The target was a bacterial toxin of the VapC family, ribonucleases that belong to type II toxin-antitoxin systems.

Target sequence: MSLLLDTHAFAWFFLGTGLPRSVRELIEDYEAEIFVSAISAYEIALKYRLGLWPDAGPLVAEFDILTEQAHFQTLDVCAHHAIRAGLLATVHRDPFDRIIVAQAGAERLRIVSKDRQLGALGAEVVWV

The site was a largely helical surface with a hydrophobic centre and polar edges. The binder was a 72-residue minibinder built from two helices.

Starting design: RREEETEAERRRRRRELRREGSPKDRIFIEGVREYLQEYREARKESGDPGDEESDNERFRSFLKELLEELRR

The binder's first helix crossed the target's F13, F14 and L15, reaching from Y30 and H71 at one end of the site to P54 and D55 at the other. Its second helix lay along P58, E62, L66 and Q69. Every structure and binding outcome here was computed, and nothing was measured. Mutations always refer to the binder, and each mutant was built from and compared with the working design, the best one so far.

## Mutant 1: D25N, L36V, R43K, F59H

D25 had hydrogen-bonded to the target's H71, and L36 had rested on F14, L15 and P58. R43 had touched P54 and formed a salt bridge with D55, while F59 had covered P58, E62 and L66. With these mutations, the binder was predicted to grip more loosely. No reliable placement emerged. Shrinking L36 and making F59 polar may have eroded the hydrophobic centre, but the effects could not be separated.

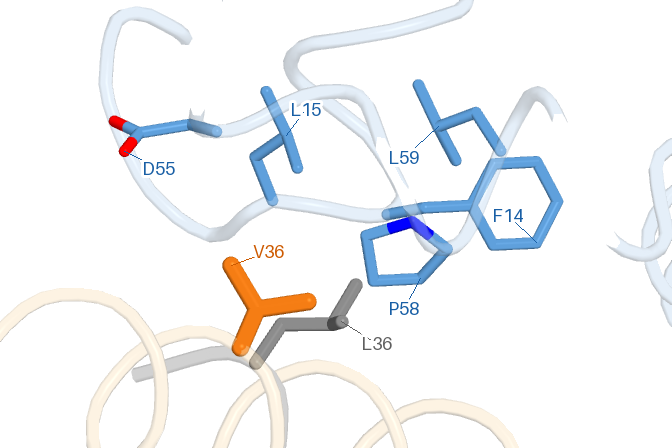
L36V near the target's F14, L15 and P58, with the old side chain gray, the new one orange and target residues blue. These views use one predicted model apiece and draw its polar contacts as dashes; the discussion ignores those that don't recur across predictions.

## Mutant 2: I29T, R40M

I29 had touched the target's F13, F14 and A70. R40 had lain against D55 and hydrogen-bonded to the L15 backbone. This mutant was expected to bind more tightly and became the working design. T29 kept only F13, M40 rested on L15 and D55, and the binder's R11, R14 and R18 gained contacts with E33, Q73 and H71, respectively. Methionine may suit the nonpolar L15, or the helix may have settled better; neither mutation was tested alone.

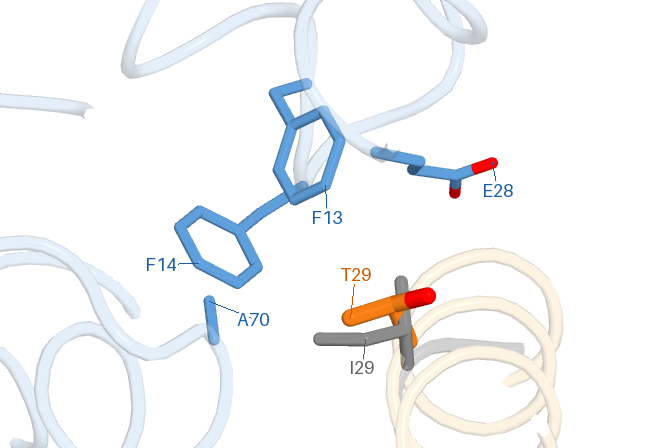
I29T beside the target's F13, F14, E28 and A70.

## Mutant 3: S46L, P49N, L67I, E68P

Of these residues, only L67 had steadily touched the target, at Q69. The modelled complex weakened greatly and had no dependable arrangement. Proline lacks the backbone NH that a helix needs, so P68 may have disrupted the second helix. Replacing the loop proline at 49 could also have loosened the fold.

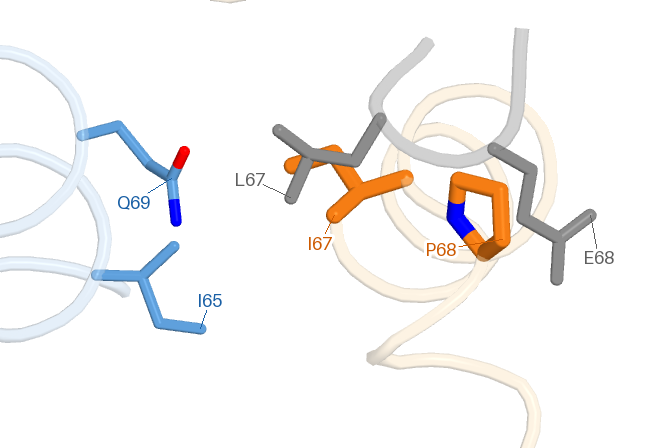
L67I and E68P near the target's I65 and Q69.

## Mutant 4: F59L

F59 had spread its ring across the target's P58, E62 and L66. With leucine there, the predicted grip was far looser, and the binder could not be placed with confidence. This single mutation suggested that hydrophobicity alone was insufficient: the patch probably needed the breadth of the phenyl ring.

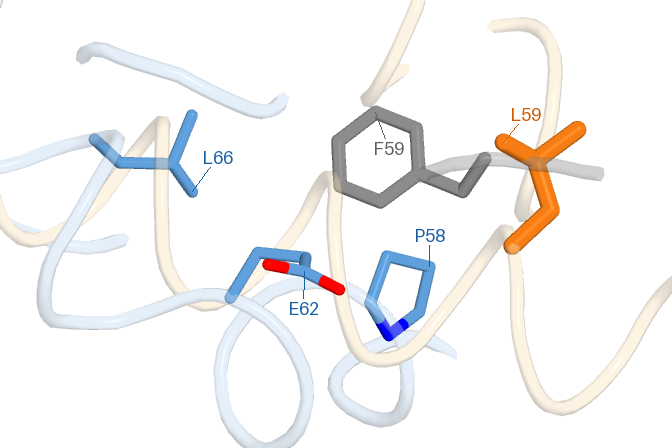
F59L laid onto the earlier design's pose, beside the target's P58, E62 and L66.

## Mutant 5: R26K

R26 had only grazed the target's E28. The mutant was expected to bind about as well as the working design and was not kept. Lysine grazed E28 too, so exchanging one positive side chain for another apparently mattered little at this marginal contact.

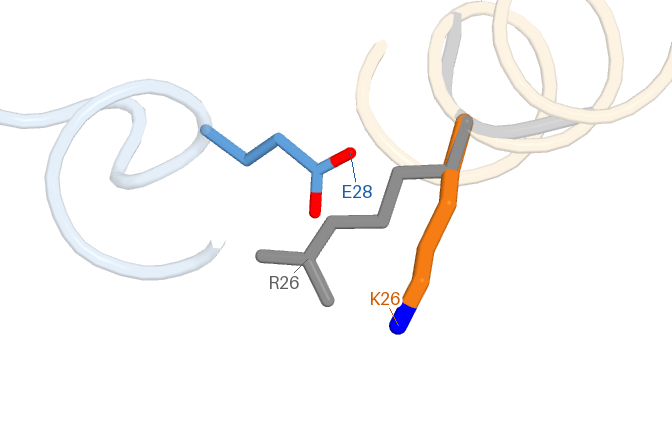
R26K beside the target's E28.

## Mutant 6: D25T

D25 had made a hydrogen bond to the target's H71. The mutation strengthened the modelled complex and was carried forward. T25 retained that bond and also nestled against A70 and H71. Threonine offers both a hydroxyl and a methyl group, which probably suited this partly nonpolar spot better than a charged carboxylate.

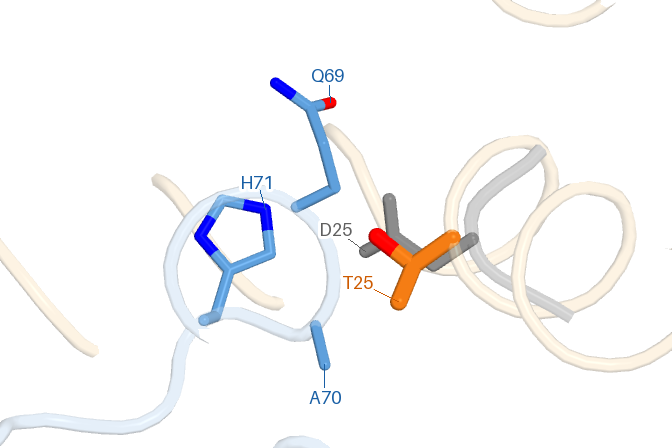
D25T near the target's Q69, A70 and H71.

## Mutant 7: R18K, R19K, R60T, L67F

R18 had hydrogen-bonded to the backbone of the target's Y30 and A32 and touched E33 and H71. R19 had leaned on Y30, R60 had paired with E62, and L67 had met Q69. The predicted grip became much looser. Yet K18 bonded to the D29 and A32 backbone, K19 and F67 kept their partners, and T60 replaced the salt bridge with a hydrogen bond. These modest contact changes did not explain so large a loss.

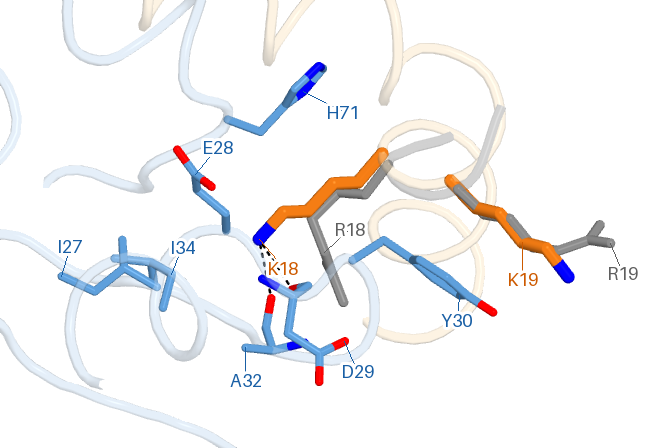
R18K and R19K near the target's D29, Y30, A32 and H71.

## Mutant 8: L67I

L67 had rested against the target's Q69. Predicted binding was about the same, and the working design stayed. I67 kept that contact, while the binder's L63 gained L66 and R18 lost E33. The isomer seemed an adequate substitute, which pointed to the other mutations as the cause of mutant 3's loss.

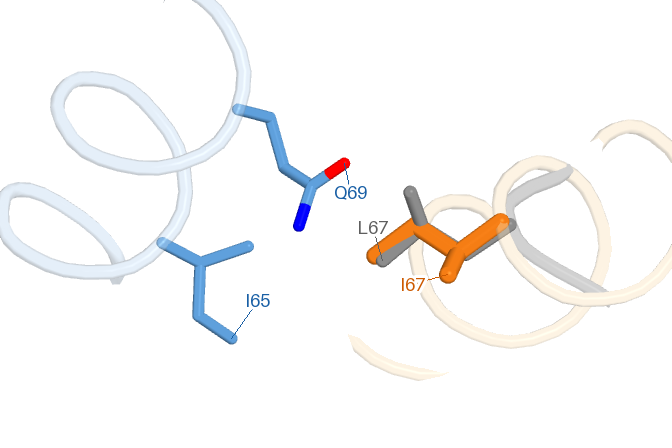
L67I beside the target's I65 and Q69.

## Mutant 9: R60Q

R60 had lain against the target's E62 in a salt bridge. The modelled complex held about as before, and the mutation was not adopted. Q60 only brushed E62, and R18 again lost E33. The salt bridge evidently added little, perhaps because water competes well for such charges.

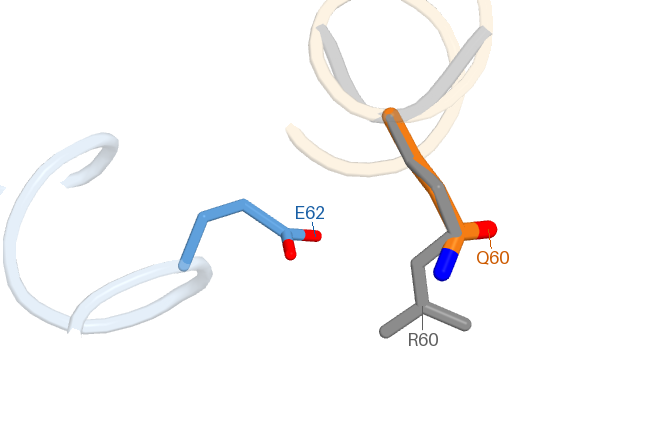
R60Q beside the target's E62.

## Mutant 10: R14Y, R18D, R26F, M40E

In the working design, R14 and R26 had formed salt bridges with the target's E33 and E28. R18 had bonded to the Y30 and A32 backbone, and M40 had touched L15 and D55. The binder was predicted to hold far more loosely and found no trustworthy position. Removing positive charges while putting carboxylates near E33 and D55 probably turned attraction into repulsion.

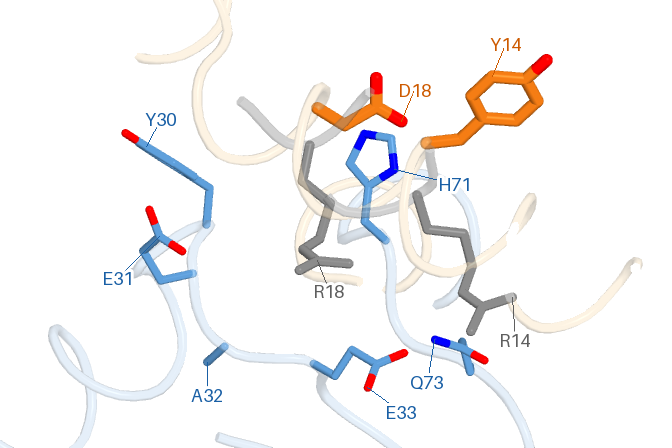
R18D and R14Y laid onto the earlier design's pose, near the target's Y30, A32, E33 and Q73.

## Mutant 11: R14Y, R15H, E30V, R43Q

R14, R15 and R43 had formed salt bridges with the target's E33, E31 and D55, respectively; the binder's E30 had no steady partner. This mutant was expected to bind less tightly. Y14 and H15 found backbone hydrogen bonds, and the binder's R10 paired with E33. However, Q43 and V30 made no lasting contact, R18 lost its bond to Y30, and F59 lost L66. The new contacts apparently did not repay those losses.

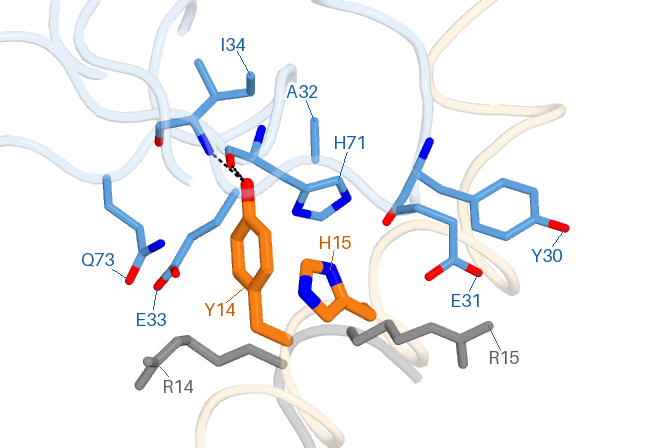
R14Y and R15H near the target's Y30, E31, E33 and Q73.

## Mutant 12: R19E

R19 had leaned on the target's Y30. The predicted complex stayed about as stable, so the working design was unchanged. E19 touched and hydrogen-bonded to Y30, and the binder's R15 also reached that ring. Tolerance of a charge reversal suggested that position 19 did not depend on being positive.

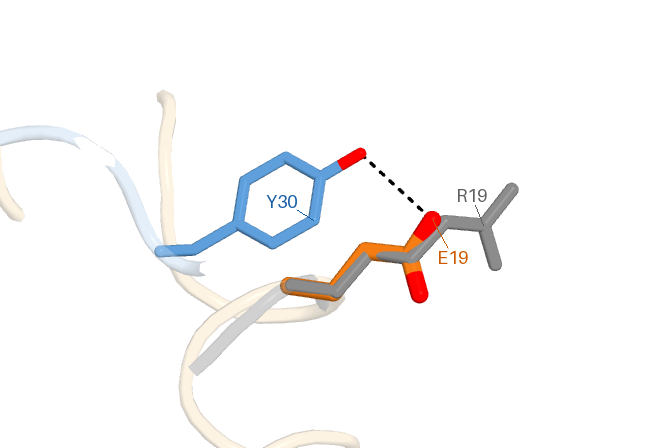
R19E beside the target's Y30.

## Mutant 13: R19F, L67F

R19 had contacted the target's Y30, and L67 its Q69. With both mutations, the computed grip was far looser. F67 reached I65 as well as Q69, but F19 had no steady partner, R18 lost Y30, and R14 lost its salt bridge to E33. The rings may have unsettled the binder's fit. L67F had also been in mutant 7, making it a suspect, though it was never isolated.

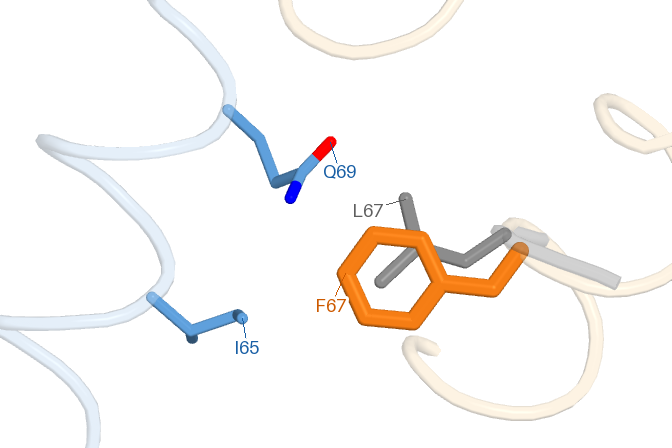
L67F beside the target's I65 and Q69.

## Mutant 14: R19M, N56F

R19 had touched the target's Y30, and N56 its A61. The mutant was expected to bind about equally well and was set aside. M19 kept Y30, while F56 extended over Y48, G57, P58 and A61. Why the wider contact brought no gain was unclear, but touching more of the target did not guarantee improvement.

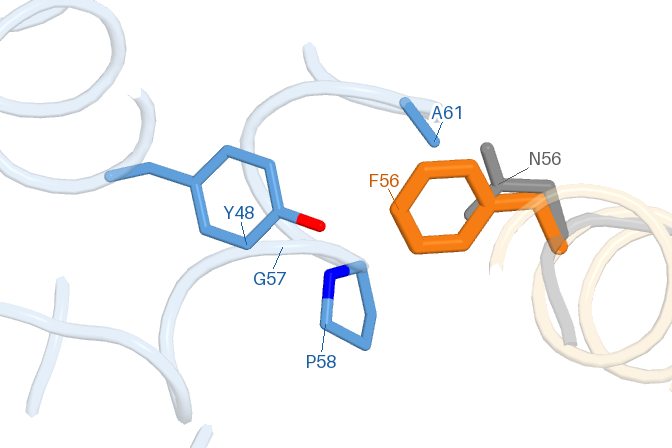
N56F near the target's Y48, G57, P58 and A61.

## Mutant 15: R15M, R18L, V32A, L67A

R15 had paired with the target's E31, and R18 had bonded to the Y30 and A32 backbone. V32 had sat on F14 and L66, and L67 on Q69. The modelled complex weakened sharply. The binder shifted, M15 and L18 lost steady contact, and alanine at 32 hardly reached L66, though A67 still met Q69. Stripping hydrogen-bond donors from the edge and bulk from the centre probably both contributed.

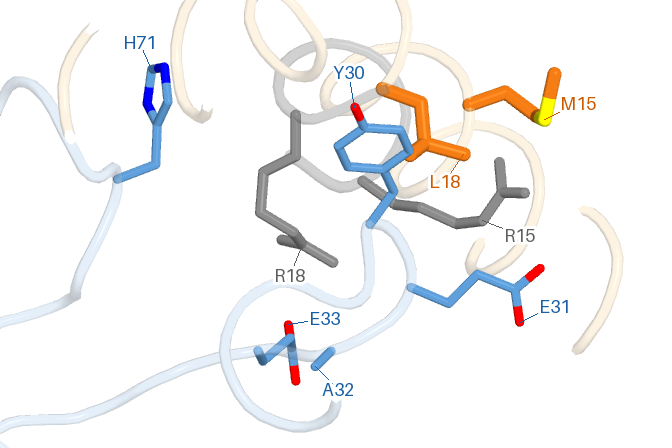
R18L and R15M near the target's Y30, E31, A32 and E33.

## Mutant 16: R43S, L63V

R43 had touched the target's P54 and paired with D55, while L63 had lain against E62. The predicted grip loosened. S43 had no lasting partner, V63 merely skimmed I65, and the binder's Q37 lost its bond to the L15 backbone. Both replacements were probably too short to reach the original partners.

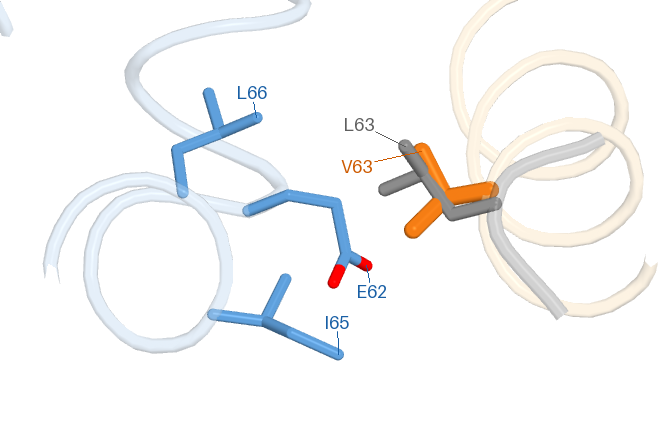
L63V near the target's E62, I65 and L66.

## Mutant 17: G21R, E45A, L67I, R71N

G21, E45 and R71 had made no steady target contact, and L67 had touched Q69. This mutant was expected to bind more tightly and became the working design. R21 reached the target's H71, I67 kept Q69, and A45 and N71 remained unengaged. As in mutant 8, L63 gained L66 and R18 lost E33. Since L67I alone had been neutral, the new H71 contact or better helix formation may have helped, but no single mutation could be credited.

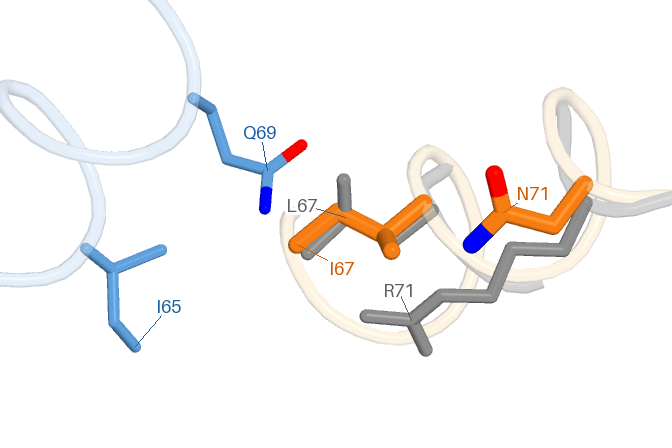
L67I and R71N near the target's I65 and Q69.

## Mutant 18: R14N, R18S, Q37Y, N56V

R14 had paired with the target's E33, and R18 had bonded to the Y30 and A32 backbone. Q37 had bonded to the L15 backbone, and N56 had touched A61. The predicted complex weakened greatly. N14 lost contact, S18 kept only Y30, Y37 just brushed L15, and V56 stayed on A61. Although R21 gained a hydrogen bond to H71, R11 also lost its salt bridge to E33. Loosening that acidic edge was the likely cost.

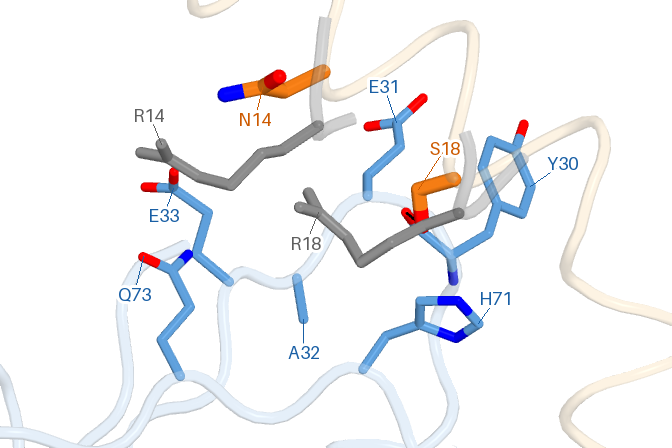
R18S and R14N near the target's Y30, A32, E33 and Q73.

## What the predictions favored

The best design was mutant 17, carrying G21R, D25T, I29T, R40M, E45A, L67I and R71N. It was predicted to bind far better than the start, with a confidently modelled interface.

Final design: RREEETEAERRRRRRELRRERSPKTRIFTEGVREYLQEYMEARKASGDPGDEESDNERFRSFLKELIEELNR

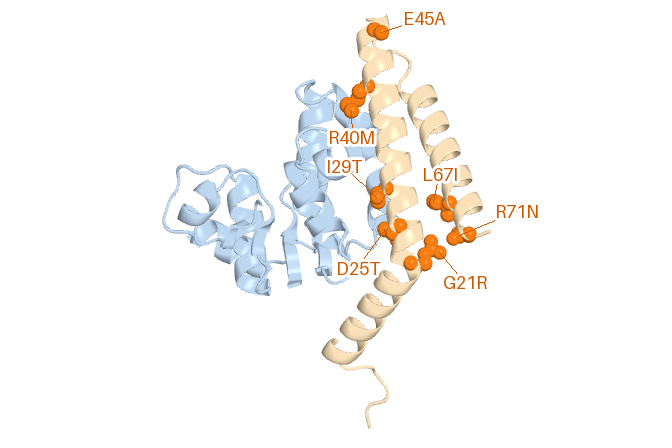
The whole final complex, with the target pale blue, the binder pale orange and side chains that differ from the start as orange spheres.

The predictions favored a hydrophobic centre, with the binder's F28, V32, L36 and F59 covering the target's F14, L15, P58 and L66. The clearest single-mutation evidence supported phenylalanine over leucine at 59, and threonine over aspartate at 25, beside A70 and H71. T29 near F13 and M40 near L15 helped as a pair.

Around that centre, they favored long, positive side chains: R11, R14 and R15 facing the target's E31 and E33, R18 bonding to the Y30 and A32 backbone, and R43 facing D55. Every mutant that replaced R18 or R43 fared worse, although always with other mutations present. R33 bridged to E28 but was never varied.

Binder positions 19, 56 and 60 tolerated some quite different side chains, 26 accepted lysine, and 67 accepted leucine or isoleucine. The predictions argued against shrinking central side chains, placing acids opposite the target's acids, putting proline within a helix and, more tentatively, using phenylalanine at 67.